A small helical binder for glutamyl-tRNA reductase

A tryptophan on one helix of this bacterial glutamyl-tRNA reductase is the landmark of the binding site. Around it lie leucines, valines and a largely hydrophobic sheet, bordered by charged side chains.

Target sequence: MVRYGFKVPQSSSARNHQTLRSARANPTRRSSQKVPNSSAKRMSMVDGIFCVGVDHHATPLNVRELLASSAGERWIPHLIEHEGAAEVVFLSTCNRVEIYGRSEKRGPSIIADLAKSMPEELGRAWQEARGVYLHEGISCWRHLAEVATGLRSMVVGENEILGQVRQAYASSREAGGTGKAMHALFQSGLRAARAARAEAGFGKGDASVGKLAAEAMHEILSEKERGPLLLLGSGLTARSFGFAVKSLSNHPIRISSRSTERAMSLATDLGTQVVPWAEWEKAVKLSSVVVSALAGGELLWEGHSGKGPDLLLDLGVPRTLTALQRVFPDSMWVDLEGLARRSEIQPESLLAIHRAEEILRKHEASFALGRISGVEGFQVTGG

Starting binder, 63 residues: MSDKEILRKYFRKFVENGGYLTDEELEEFFREFEGDESFFAAIIALFIAMIAYAIAEYERKKR

That tryptophan, the target's W75, meets the binder's second and third helices. Each step mutates the template, the best design so far, and is compared with it. All structures and binding effects here are computed estimates that only experiments could confirm.

On the binder, R31 in helix 2 rests against the target's H82, and Y58 in helix 3 against its P60 and N62. Is R31->E with Y58->H predicted to be better, worse or a tie? A tie, so the template stays. E31 still meets H82, while H58 keeps both neighbors and adds a hydrogen bond to N62. These sites appear to tolerate a reversed charge and a smaller, more polar ring.

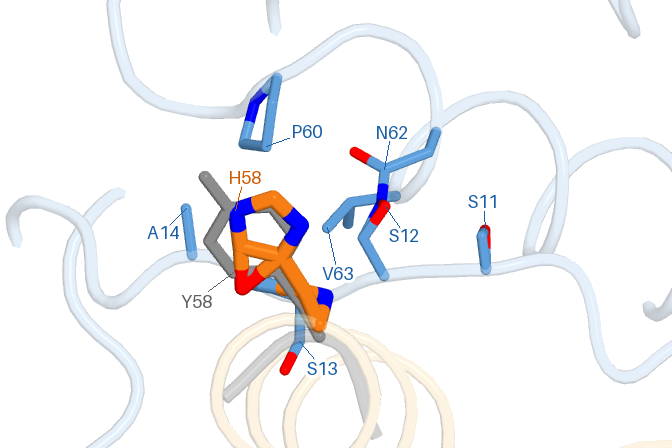
Y58->H near the target's P60, N62 and V63, with the old side chain gray, the new one orange and target residues blue. Throughout, dashed lines are the polar contacts of just the one model drawn; the description keeps to bonds found in a majority of the models.

The binder's L7, in helix 1, touches the target's S117 and P119, and I48, in helix 3, touches its W126. Does L7->F with I48->F improve predicted affinity? No, it drops, and neither is kept. The variant cannot be placed reliably on the target. A rigid phenyl ring may be too bulky at either site.

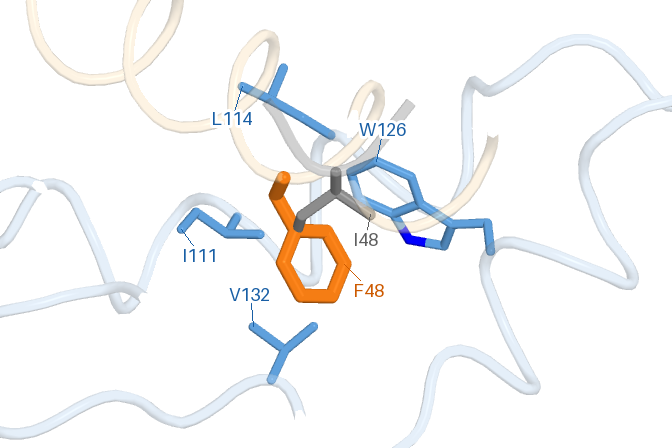
I48->F among the target's I111, L114, W126 and V132.

In binder helix 3, I44 sits among the target's F50, V52, I110 and L114, and A52 faces its A125. Is it true that I44->E with A52->V is predicted to bind more poorly? Yes, far more poorly, and no dependable pose emerges. Burying a carboxylate among hydrophobic side chains is the likely cost, though valine could also crowd A125.

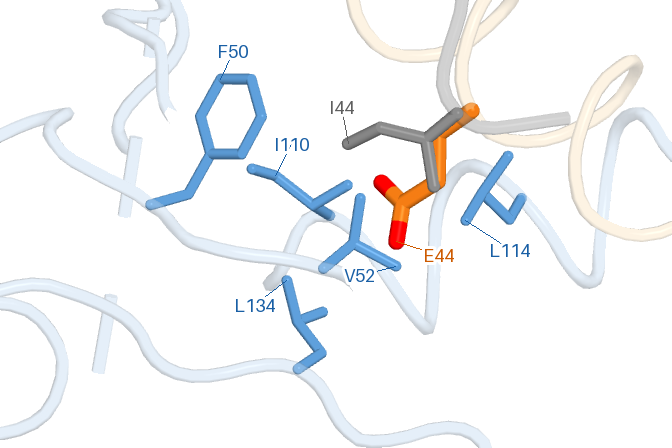
I44->E, laid onto the template's pose, by the target's F50, V52, I110 and L114.

Among the binder's loop residues, Y20 lies against the target's R74, and E34 has no steady partner. With Y20->E and E34->K, does predicted binding drop? No, it holds steady, and the template is unchanged. E20 only grazes the target's S69 and S70, and K34 finds no lasting contact. The tyrosine's packing on R74 seems dispensable.

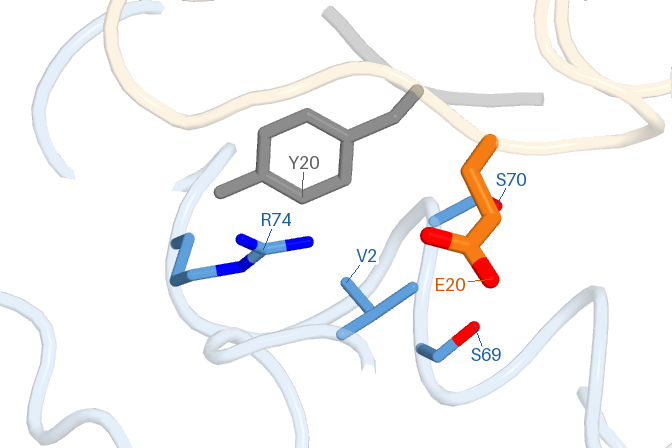
Y20->E near the target's S69, S70 and R74.

Binder F47 reaches from helix 3 to the target's V52, G53, A71, V97 and I99, while Y53 leans on its L66. Does F47->M with Y53->Q reduce predicted affinity? Yes, sharply, and the model finds no convincing arrangement. Flexible methionine may fill the hydrophobic pocket less well than a flat ring, but Y53 loses its ring too.

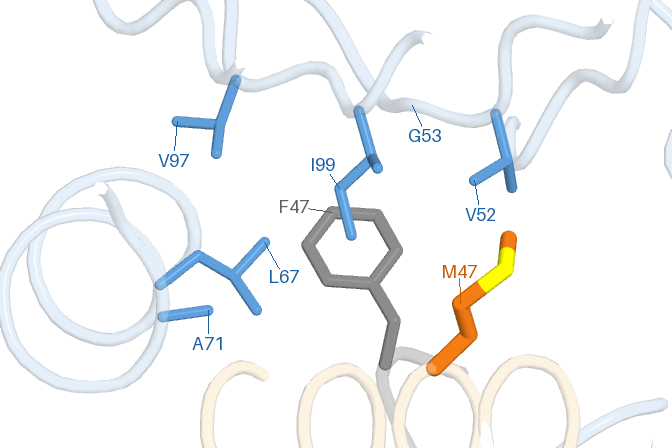
F47->M, laid onto the template's pose, among the target's V52, A71, V97 and I99.

The binder's K4, in helix 1, covers the target's S117, M118 and P119, and D23, in helix 2, forms a salt bridge with its R74. Better, worse or a tie for K4->E with D23->E? Worse in the prediction, with the pose left uncertain. E4 may be repelled by the target's nearby E120 and E121, or the longer E23 may suit the salt bridge poorly.

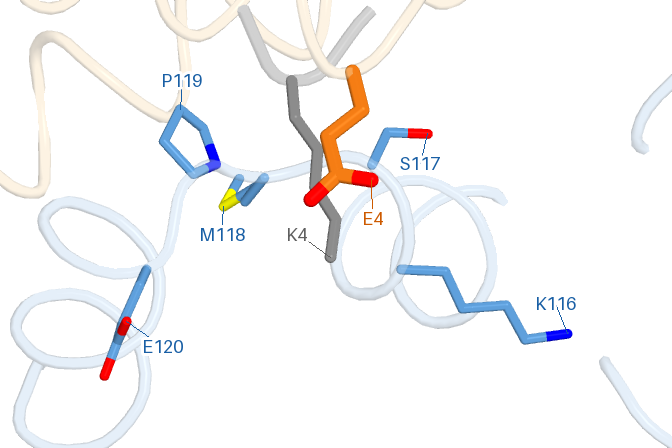
K4->E beside the target's S117, M118, P119 and E120.

Late in binder helix 3, A54 touches the target's V63 and L66, and Y58 its P60 and N62. Does A54->L with Y58->D improve computed affinity? No, it is steady, and the template stays. The binder shifts, with L54 on L66 and L67, and D58 touching V63 and hydrogen bonding to N62. New contacts may simply offset lost ones, such as binder Y53 on L66.

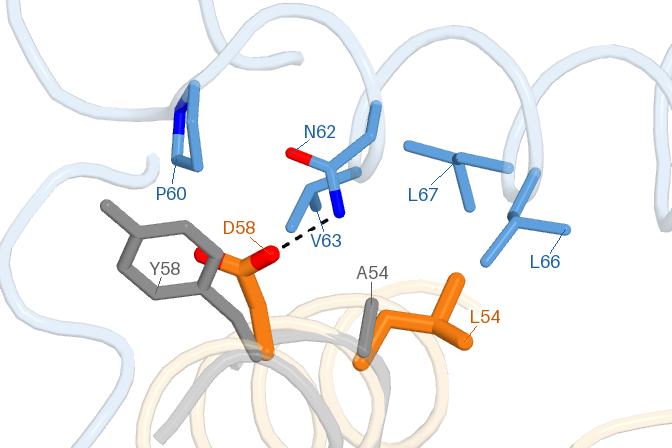
A54->L and Y58->D by the target's P60, N62, V63, L66 and L67.

The binder's F14, in helix 1, only brushes the target's S70, while I48 meets its W126. Is F14->Q with I48->L expected to bind more poorly? No, predicted binding is comparable, and neither is adopted. Q14 remains marginal, and L48 reaches the target's I111 and L114 as well as W126. An aliphatic side chain of the same size appears to fit, though its wider reach brings no net gain.

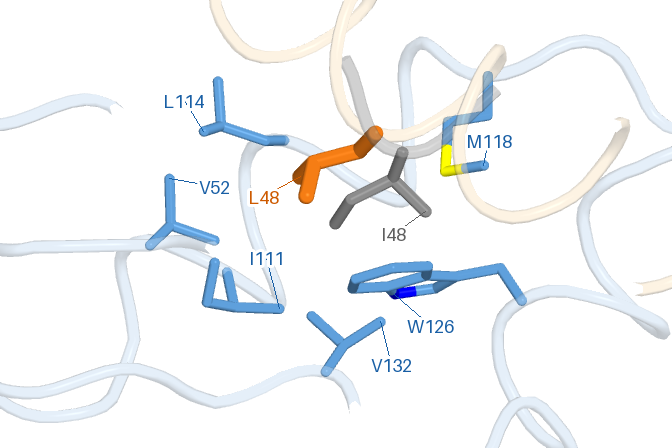
I48->L among the target's I111, L114 and W126.

Near opposite ends of binder helix 3, F39 touches the target's L79, and I55 its V63 and A129. Does modelled binding drop with F39->L and I55->V? No, it holds, and the template stands. L39 meets the target's L79, H82 and E83, while the shorter V55 makes only glancing contacts. Both sites seem to accept a smaller hydrophobic residue.

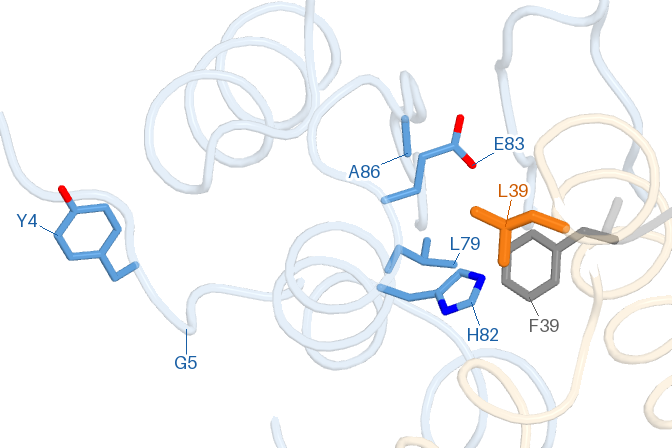
F39->L near the target's L79, H82 and E83.

Binder R8, in helix 1, lies on the target's P119 and forms a salt bridge with its E121, and F47 fills the pocket by its V52 and I99. Does R8->F with F47->A reduce predicted affinity? Yes, greatly, leaving no trustworthy pose. Alanine would leave the pocket mostly empty and phenylalanine cannot pair with glutamate, so both may contribute.

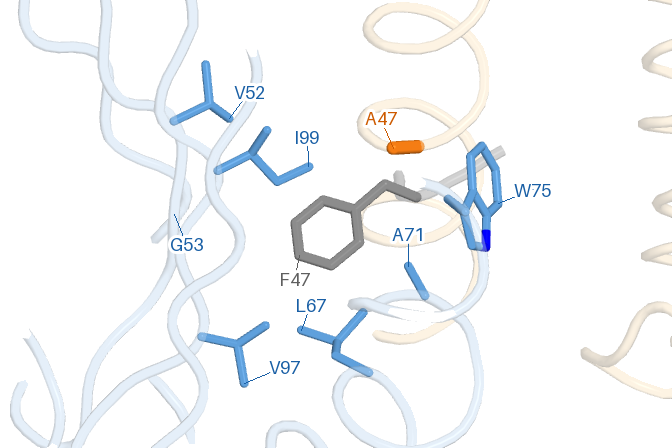
F47->A among the target's V52, A71, W75, V97 and I99.

In binder helix 3, I43 lies against the target's W75 and L79, and A54 against its V63 and L66. Is I43->T with A54->I better, worse or a tie? Far better by prediction, and this becomes the template. The pose shifts: T43 keeps W75 and L79, I54 meets V63 and L67, and binder F40 now reaches L79. Isoleucine may fill space that alanine leaves open, while the smaller threonine lets the helix settle. Neither mutation is tried alone, and the earlier tie with L54 suggests that bulk is not the whole explanation.

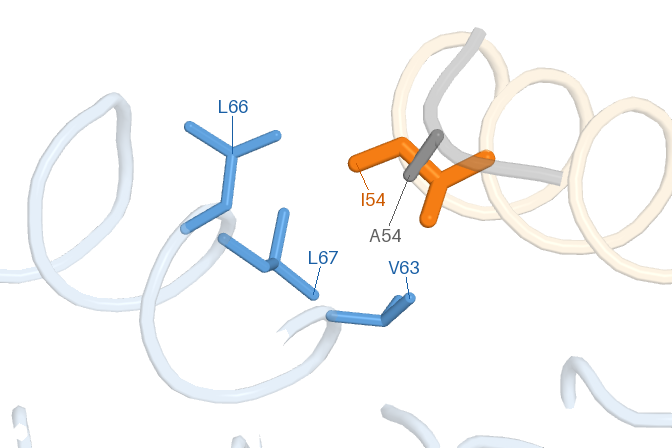
A54->I against the target's V63, L66 and L67.

The new template's T43 touches the target's W75 and L79, while its A49, also in helix 3, just skims the target's L122. Does T43->A with A49->M improve predicted affinity? No, it falls steeply, and both are discarded. A43 nearly loses W75 and L79, M49 presses on L122, and the binder shifts, giving up contacts with the target's S117 and M118. Alanine may be too small at one site, or methionine too large at the other.

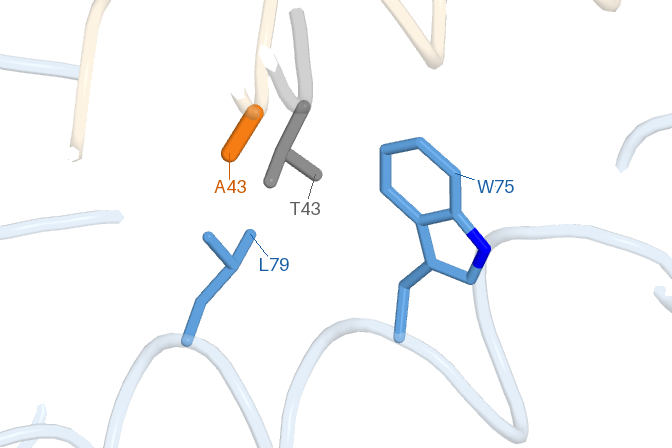
T43->A beside the target's W75 and L79.

Binder D23 pairs with the target's R74, and D36, in a loop, has no regular partner. Is it true that D23->Y with D36->S is predicted to bind more poorly? Yes, much more poorly, and its position on the target is unresolved. Tyrosine cannot form the salt bridge, a plausible cause, although S36 could also alter the loop.

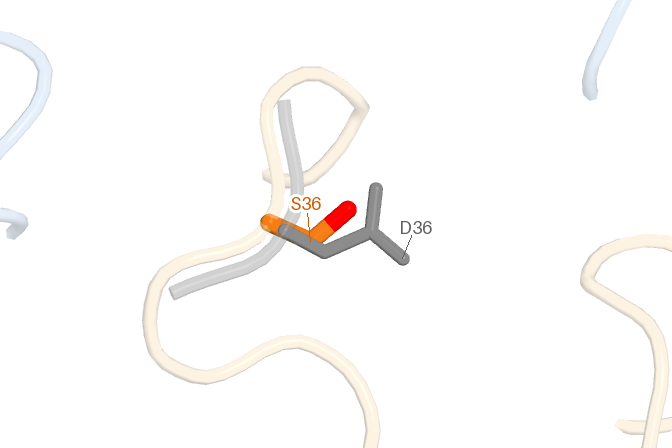
D36->S, laid onto the template's pose, with no target residue close enough to draw.

Binder F30, in helix 2, rests on the target's W75 and H78, and F47 now nestles among its V52, L67, A71, W75, V97 and I99. Does computed binding drop with F30->L and F47->V? Yes, heavily, and no reliable pose remains. Two rings beside W75 are lost together. Every replacement of F47 fares badly, which suggests the pocket needs its ring, though each comes with a second mutation.

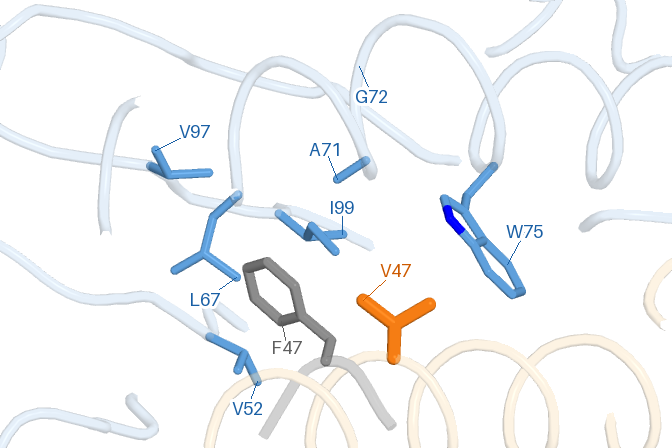
F47->V among the target's V52, L67, A71, W75, V97 and I99.

In the binder's loops, Y20 now only grazes the target's S70, and S38 its R106 and S117. Does Y20->K with S38->N reduce predicted affinity? No, it raises it, and this becomes the template. K20 still just brushes S70, and N38 lightly touches the target's K105, K116 and S117, so their own contacts do not explain the gain. The effect may be indirect, since binder F30 regains the target's L79 and H82, and binder E34 hydrogen bonds to H82.

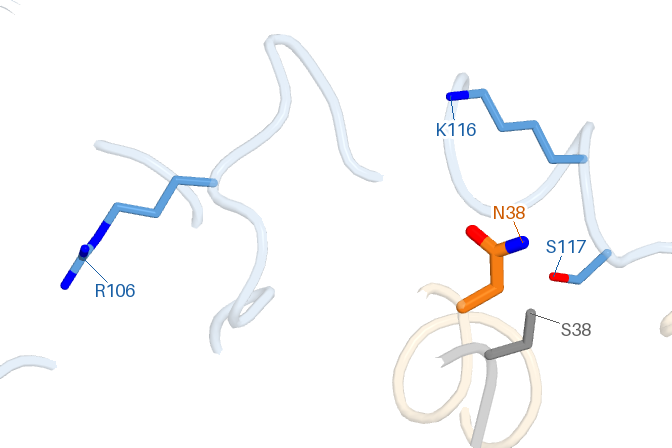
S38->N near the target's R106, K116 and S117.

In binder helix 3, A49 skims the target's L122, and I51 sits against its G53, L67 and V132. Better, worse or a tie for A49->M with I51->M? Far worse in the prediction, so the template stays. M49 meets the target's A115, M118 and L122, and M51 adds its V54. Yet the pose shifts, binder K4 and L7 leave P119, and R8 loses its salt bridge to E121. Both variants with M49 move and fare badly, hinting that it wedges the binder out of place, though it is never isolated.

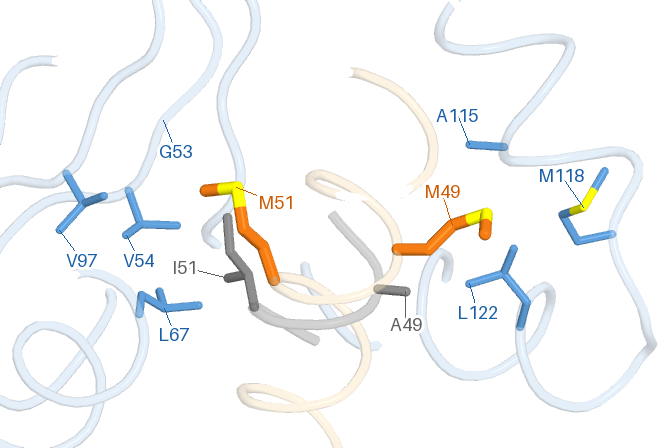
A49->M and I51->M among the target's V54, L67, A115, M118, L122 and V132.

The best design overall carries Y20->K, S38->N, I43->T and A54->I. It is predicted to bind far better than the start, with a confidently modelled interface.

Final sequence: MSDKEILRKYFRKFVENGGKLTDEELEEFFREFEGDENFFAATIALFIAMIAYIIAEYERKKR

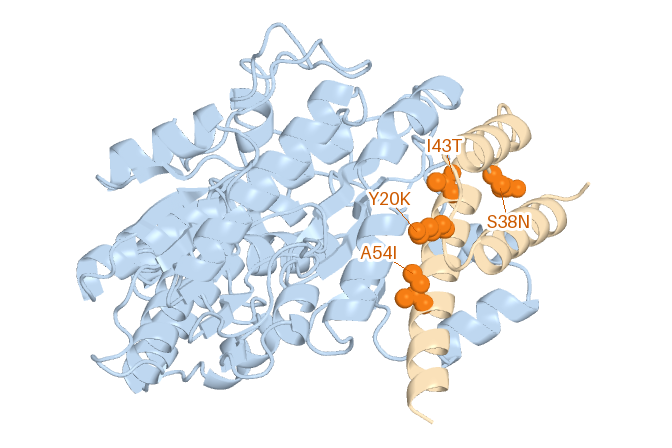
The final complex, with the target pale blue, the binder pale orange and side chains that differ from the start as orange spheres.

What does this target want from a binder? The predictions favor a hydrophobic face on binder helix 3, with a phenylalanine at 47 between the target's V52, W75 and I99, and aliphatic side chains at 44, 48 and 51. They favor threonine at 43 together with isoleucine at 54, and a small residue at 49. Around this core, binder F30 covers the target's H78, L79 and H82, and the positive K4 and R8 pair with its E120 and E121. Lysine at 20 with asparagine at 38 also helps, while binder positions 14, 31, 34, 39, 55 and 58 tolerate the changes tried.

The predictions argue against a buried charge at binder position 44, a smaller residue at 47, methionine at 49 and loss of the positive charges at 4 and 8. Keeping D23 also looks prudent, although its salt bridge is not among the final contacts. Since the mutations all come in pairs, each single-position preference is an inference, and extra contacts alone do not ensure stronger predicted binding.